The target was a bacterial transcriptional regulator of the XRE family, or possibly a single domain of it.

Target sequence: MSDGSEVPRGTGNVFADLGDANADAKQLKAQLAVEIIATLDRQSLSVREAAELAHVDPADIQRIRKADLSRFTVDRLLHILAAAA

The site was almost entirely helical. It combined nonpolar target residues, including L28, L32, L78, L81 and A82, with polar ones such as Q27, Q31 and H79 and the acidic D24, E35 and D75. The binder was a 77-residue minibinder.

Starting sequence: MDIIFNFSDDMSEEEMKKQIKKQAKRLVEVLKKSNEKPEEIILKAYKKFKNEPEEQKKRFLHLIAIALLLLKLEKLQ

Structure prediction before any mutation:
Amino acid sequence: MSDGSEVPRGTGNVFADLGDANADAKQLKAQLAVEIIATLDRQSLSVREAAELAHVDPADIQRIRKADLSRFTVDRLLHILAAAA
Amino acid sequence: MDIIFNFSDDMSEEEMKKQIKKQAKRLVEVLKKSNEKPEEIILKAYKKFKNEPEEQKKRFLHLIAIALLLLKLEKLQ
């Protein structure tokens, strides 16, 4: 029996295929982005209000909504979440 | 690592926030006592919780966010 023809993609863990701490860090950033947006949406805030609450530019809120996270560190995303909560 | 995430479903939002803050202070103590860098400790904890239900992952993310903020306010590495 052969298991070698395809690599399974784990649901909810896409970054694990990159094979090290970078994958875990990217997954953490994605989870943080989801939680930041959920936290802001629960408060029914405009983009401007959300940016003010989180102490960031409105463009950063839009980047997070689009999962454009390359410019963010885990540390920065954690600070944004702490401010939004 | 002695992080506690068992919260009652009957908690009000205010009670939940207080418990998360309390657990975050415990995490700060762990981070201050460890020879490992905080980023490594947080990633190890995340590995344990990344497959948990969304509510548990949400609570974990808020907990570490508050812990890092508190740690930076103390200006300790």
């Amino acid at each position: 029996m052969s298991d070698g023809s395809e690599v399974p993609r784990g649901t909810g863990n896409v970054f694990a295929d990159l094979g090290d701490a970078n994958a875990d860090a990217k997954q953490l950033k994605a989870q943080l982005a989801v939680e930041i947006i959920a936290t802001l949406d629960r408060q029914s805030l405009s983009v401007r209000e959300a940016a003010e609450l989180a102490h960031v530019d409105p463009a950063d809120i839009q980047r997070i909504r689009k999962a454009d996270l390359s410019r963010f560190t885990v540390d920065r995303l954690l600070h944004i979440l702490a401010a939004a909560a | 690592m002695d992080i506690i995430f068992n919260f009652s479903d009957d908690m009000s939002e205010e009670e939940m926030k207080k418990q998360i803050k309390k657990q975050a202070k415990r995490l700060v103590e762990v981070l201050k006592k460890s020879n490992e860098k905080p980023e490594e400790i947080i990633l190890k904890a995340y590995k344990k919780f990344k497959n948990e239900p969304e509510e548990q992952k949400k609570r974990f993310l808020h907990l570490i966010a508050i812990a890092l903020l508190l740690l930076k306010l103390e200006k300790l590495q």

In the starting model, binder helix 2 laid L43, Y46 and K47 along the target stretch from D24 to Q31, while helix 3 covered target Q31 to E35 and D75 to A82. The structures, like every effect on binding described here, came from a computational assessment of the interface and were not measured. Each candidate was made by mutating the best binder so far, the parent, and was compared with it.

The first candidate, Y46H+K47R+K57A+K58I, was predicted to be very harmful and was dropped. In the parent, Y46 lay against target Q27, L28 and Q31, K47 formed a salt bridge with target D24, and K58 rested on target E35. The mutant could not be placed reliably. A smaller ring and less positive charge may both have mattered, but no single mutation could be blamed.

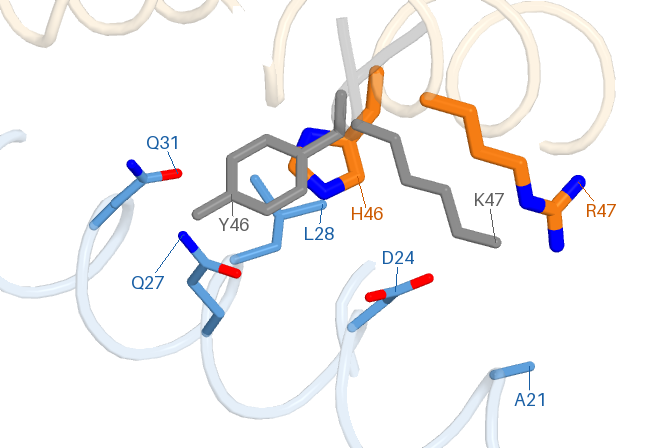
Y46H and K47R are shown near target D24, Q27, L28 and Q31, with old side chains gray, new ones orange and target residues blue. Here and below, any dashes link polar atoms that lie close in one sampled model; only those that persist from model to model count as bonds in the text.

With K58R+I64L, computed binding went up, and this became the parent. R58 lay against target E35 as the lysine had, though it also came near the like charge of target R42. L64 kept the isoleucine's contact with target L78. Arginine suits an acidic neighbor and leucine a nonpolar one, but such similar contacts did not reveal the source of the gain.

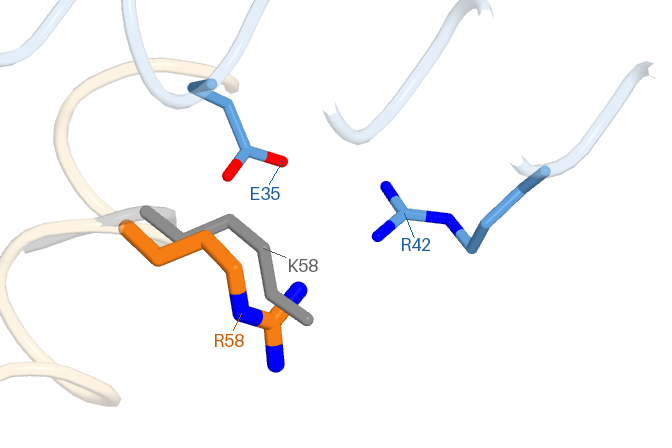
K58R is shown with target E35 and R42.

K50P was expected to hurt badly and was rejected. The parent's K50, in the loop after helix 2, made a salt bridge with target D24, and the proline variant had no dependable bound pose. Proline removes the charge and restricts the backbone, so either lost pairing or a distorted loop could have been responsible.

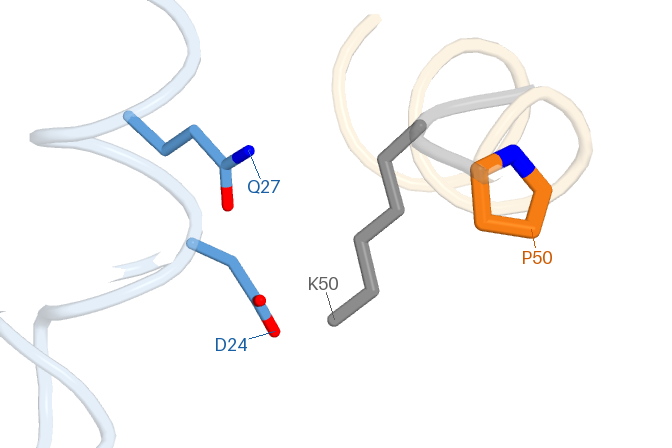
K50P is shown beside target D24 and Q27.

K50E+L64F+L68I+K72R lowered computed binding and was set aside. Binder E50 now put a negative charge beside target D24, in place of the salt bridge. The other new side chains all made contact: F64 with target L78, I68 with target L78 and H79, and R72 with H79 too. Repulsion was the most plausible cause, and fitted the proline result in pointing to a useful lysine, although it was not isolated.

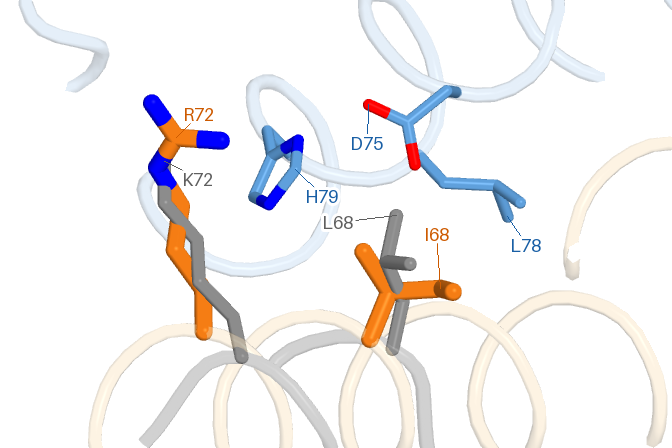
L68I and K72R appear with target D75, L78 and H79.

L68M was predicted to be helpful and was carried forward. The helix 3 leucine had touched target D75 and L78, whereas methionine touched only L78, and binder E39 picked up a contact with target V74. A flexible, unbranched side chain may have let the helices settle more comfortably against this nonpolar patch.

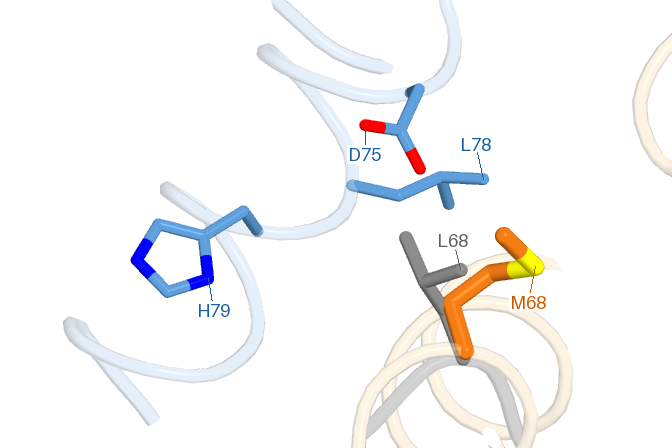
L68M is shown with target D75, L78 and H79.

N35K+Y46F was predicted to be harmless, with no clear gain, so the parent stayed. Binder loop position 35 had no lasting target contact in either form. F46 kept the tyrosine's contacts with target D24, Q27 and L28 and added Q31, suggesting that the ring did the work and the hydroxyl was dispensable.

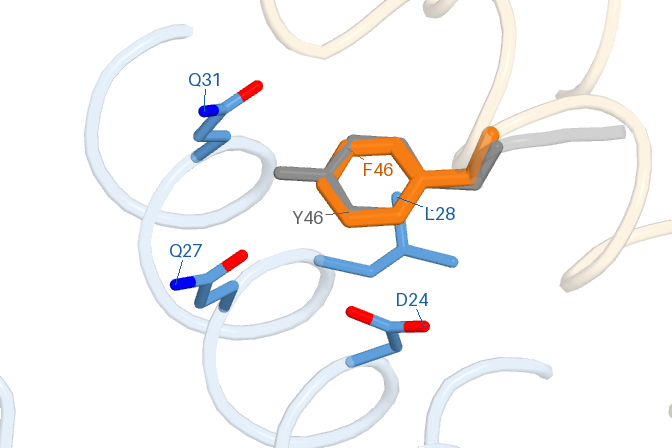
Y46F is shown among target D24, Q27, L28 and Q31.

Y46F+K57R+L69K+K72R was expected to help and became the new parent. F46 again reached target Q31, R57 only grazed that residue as the lysine had, and K69 kept the leucine's contact with target A82. At binder position 72, a glancing approach to target H79 became packing and a hydrogen bond, while binder E39 lost target V74. The closer contact with H79 may have contributed, but the gain belonged to the mutations as a group.

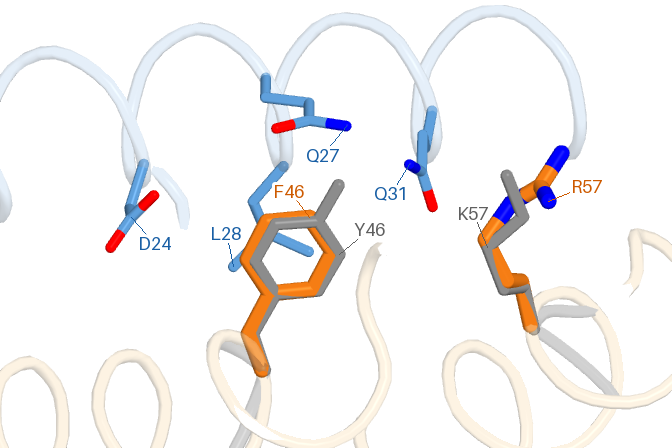
Y46F and K57R appear with target D24, Q27, L28 and Q31.

For I3D+I4D+L63M+L71Y, computed binding went up, and all four mutations were kept. Binder positions 3 and 4 sat in the N-terminal loop and 63 and 71 in helix 3, and none engaged the target consistently before or after. The contacts did not explain this result, though an effect on the binder's own fold or surface was possible.

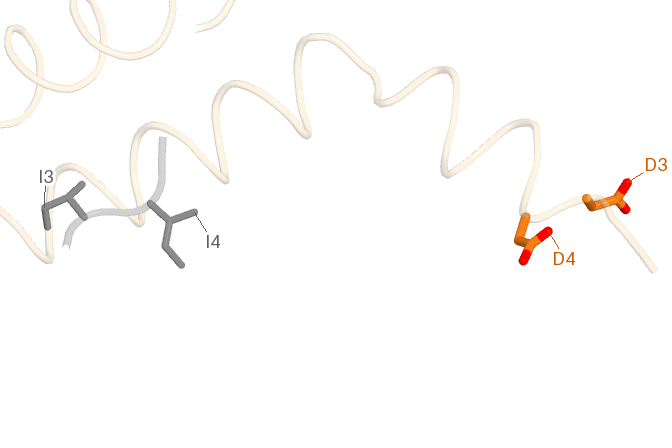
I3D and I4D are shown with the old binder laid onto the new pose and no target residue near enough to draw.

D3F+F46Y+L64Y+I66L was predicted to be harmful and was discarded. Y46 lacked the phenylalanine's contact with target D24, and Y64 only brushed target L78, where leucine had sat against it, although binder I42 now reached that residue. Binder positions 3 and 66 stayed off the interface. A bulky, partly polar tyrosine may have fitted poorly at 64, but its effect could not be separated from the others.

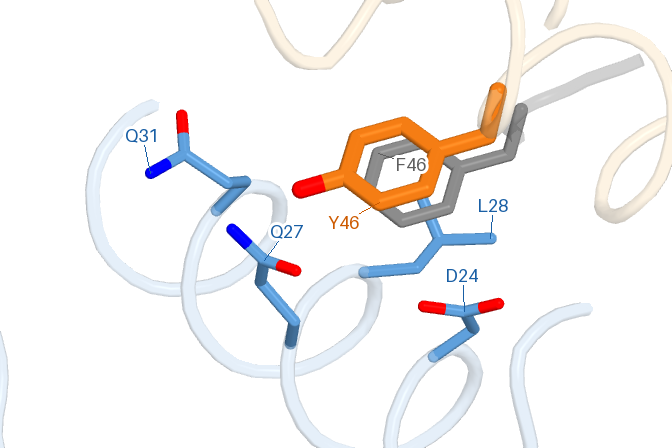
F46Y is shown with target D24, Q27, L28 and Q31.

With F46Q alone, computed binding went down, and the phenylalanine stayed. Its ring had spanned target D24, Q27, L28 and Q31. Glutamine made a hydrogen bond to the target backbone at D24 but packed only against L28. The new bond apparently did not repay the loss of a broad, flat surface along the target helix.

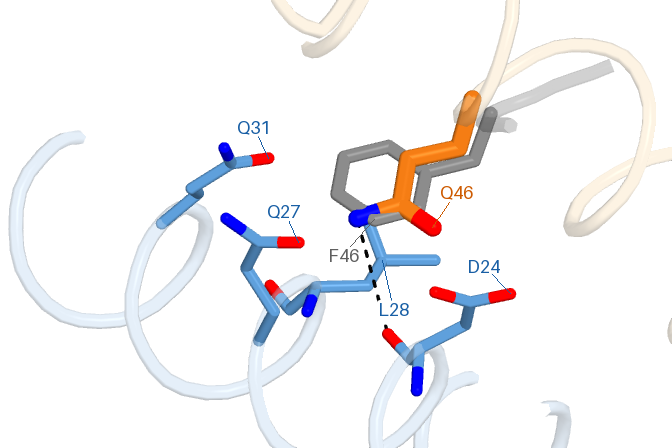
F46Q is shown alongside target D24, Q27, L28 and Q31.

I42F+R72S left computed binding about the same and was not adopted. In binder helix 2, I42 had skimmed target L28, V74 and L78, and phenylalanine made firmer contact with L78. R72, which in this parent formed a salt bridge with target D75, gave way to a serine hydrogen-bonded to target H79, while binder M68 gained contacts with both. Gains and losses may have cancelled, or each may have mattered little.

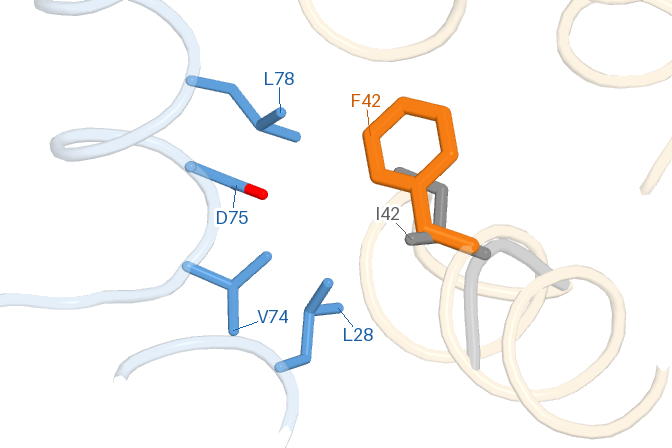
I42F is shown with target L28, V74, D75 and L78.

A45V was expected to help, and it joined the parent. Neither alanine nor valine at this helix 2 position made lasting contact with the target, and binder L64 actually lost its contact with target L78. Valine might have adjusted the binder's internal packing next to F46, but the interface offered no direct explanation.

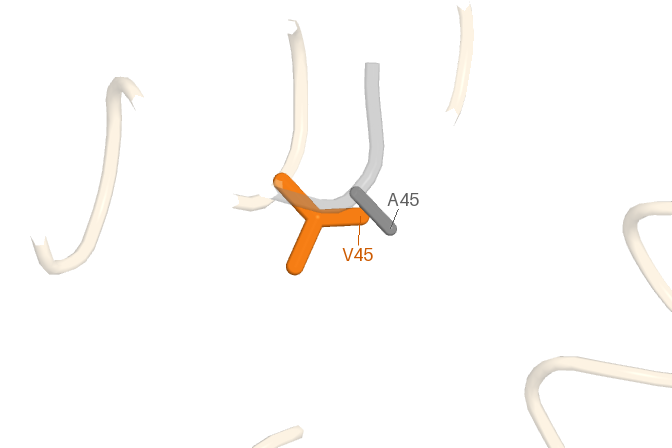
A45V is shown with no target residue close enough to draw.

L43R+R58N+K69M+R72M sent computed binding sharply down and was rejected. In the parent, L43 lay on target D24 and A25, K69 touched target A82, and R58 and R72 formed salt bridges with target E35 and D75, respectively. No trustworthy pose emerged for the mutant. Stripping positive charges from helix 3 while putting one at a packing position in helix 2 was plausibly too disruptive, though the individual costs remained unknown.

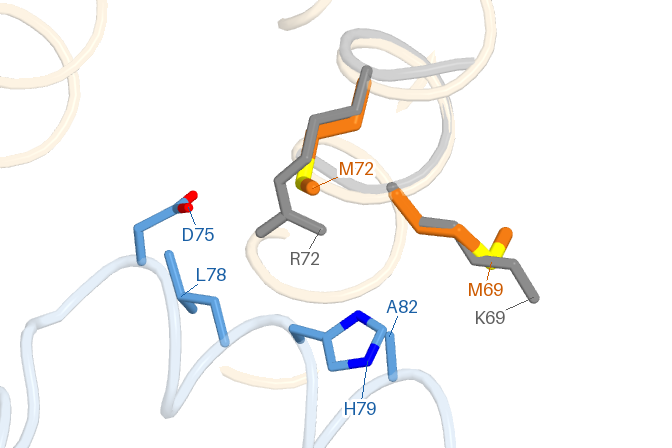
R72M and K69M appear near target D75, L78, H79 and A82, with the variant laid onto the earlier design's pose.

F46K was predicted to be very harmful and was not kept. Lysine hydrogen-bonded to target Q27 and still lay against Q27 and L28, but no longer reached D24 or Q31. The loss spread to its binder neighbors: L43 left target A25, K47 left target D24, and K50 lost its salt bridge. Together with the glutamine result, this suggested that the aromatic ring seated this whole part of the binder.

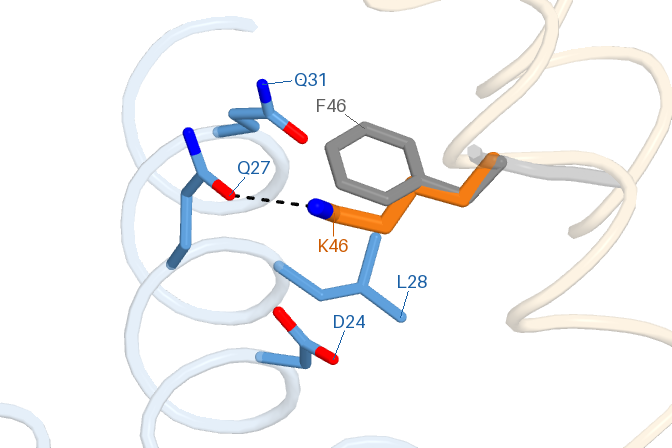
F46K is shown with target D24, Q27, L28 and Q31, the old binder laid onto the new pose.

K47S was predicted to be harmless, and the parent was retained. The helix 2 lysine had rested on target D24, without the salt bridge it made in the starting model, and serine scarcely reached that far. This contact seemed expendable, perhaps because binder K50 already paired with the aspartate.

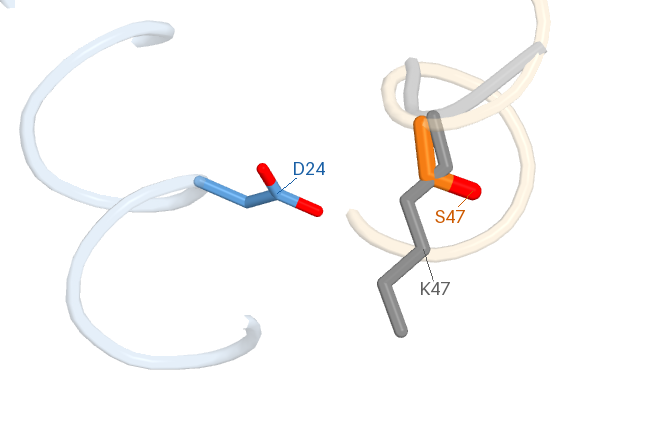
K47S is shown next to target D24.

E40D+R72K made essentially no difference to computed binding and was not carried forward. Binder position 40, in helix 2, stayed clear of the target. K72 preserved the salt bridge with target D75 but lacked arginine's hydrogen bond to its backbone, and binder M68 lost contact with target L78. Those losses appeared tolerable in this setting.

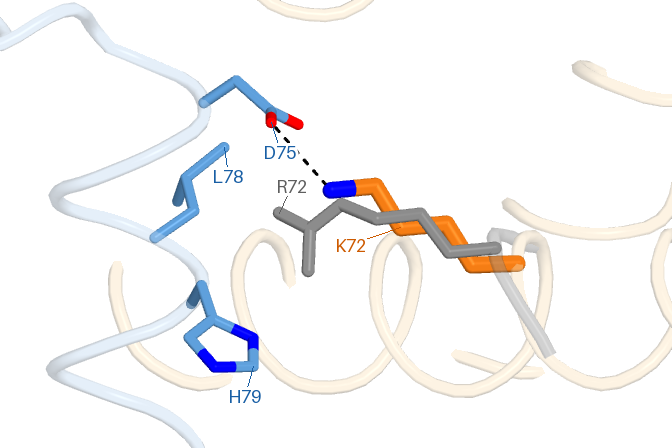
R72K is shown with target D75, L78 and H79.

F46K+A65W was expected to hurt severely and was dropped. The parent's A65, in helix 3, nestled among target L78, L81 and A82, where tryptophan would probably be too large, and the mutant could not be docked with any certainty. However, replacing the F46 ring with lysine had already been very costly alone, so the harm from tryptophan remained an inference.

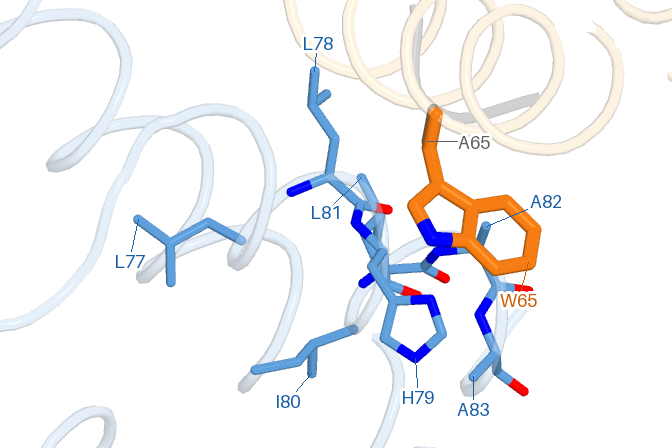
A65W appears near target L78, L81 and A82, with the variant laid onto the earlier design's pose.

M1S+K47S+R59A+R72K was predicted to be harmless but did not displace the parent. Binder positions 1 and 59 had no persistent target contacts either way. S47 again only grazed target D24, K72 held the salt bridge with target D75, and binder M68 slipped off target L78, echoing the earlier candidates with these mutations.

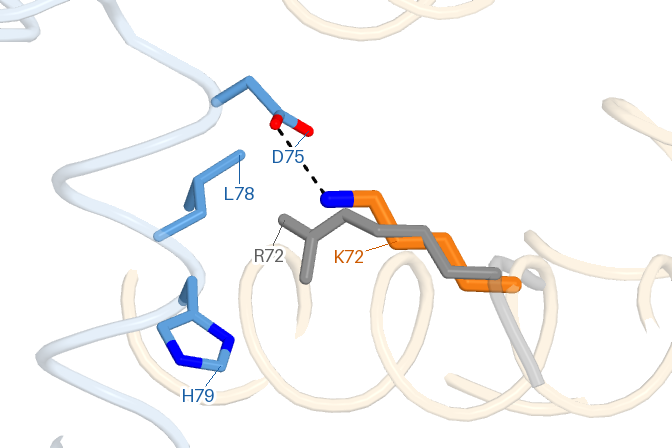
R72K is shown beside target D75, L78 and H79.

With R72K alone, computed binding stayed about level, and arginine was retained. Lysine kept the salt bridge to target D75 without the backbone hydrogen bond, which suggested that this bond added little.

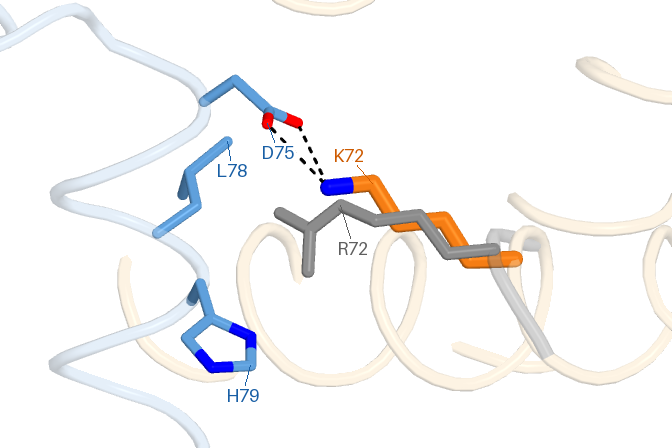
R72K appears with target D75, L78 and H79.

The best design overall was therefore the parent established by A45V, carrying I3D+I4D+A45V+Y46F+K57R+K58R+L63M+I64L+L68M+L69K+L71Y+K72R. It was predicted to bind far better than the starting design, and its interface was modelled with confidence.

Final sequence: MDDDFNFSDDMSEEEMKKQIKKQAKRLVEVLKKSNEKPEEIILKVFKKFKNEPEEQRRRFLHMLAIAMKLYRLEKLQ

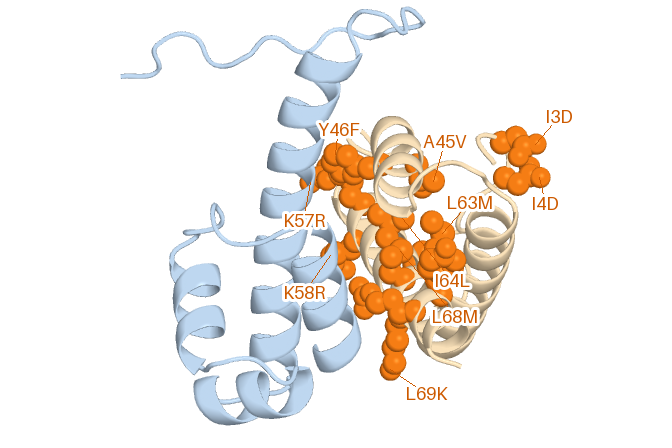
The whole final complex is shown with the target pale blue, the binder pale orange and the side chains that differ from the start as orange spheres.

The predictions favored, most clearly, an aromatic ring at binder position 46, lying across target D24, Q27, L28 and Q31. Phenylalanine and tyrosine both served, whereas glutamine and lysine were poor substitutes despite their hydrogen bonds. They also favored lysine at binder position 50, paired with target D24, and methionine over leucine at 68, beside target L78. Binder R58 paired with target E35, though its contribution was never isolated. The rest of the modelled interface rested on binder L43 against target D24 and A25, L61 against target Q31, L32 and E35, H62 hydrogen-bonded to target E35, and the small A65 and longer K69 against target A82. Of these, L61 and H62 were never varied, and the others changed only in combination.

Binder positions 47 and 72 were more forgiving, with serine tolerated at both, and changes away from the interface, notably valine at 45, also raised computed binding. The predictions argued against flexible polar side chains at 46 and proline at 50. With less certainty, because the mutations came in groups, they also argued against an acid facing target D24, a bulky residue at binder position 65, and removing several positive charges from the binding face of helix 3 at once.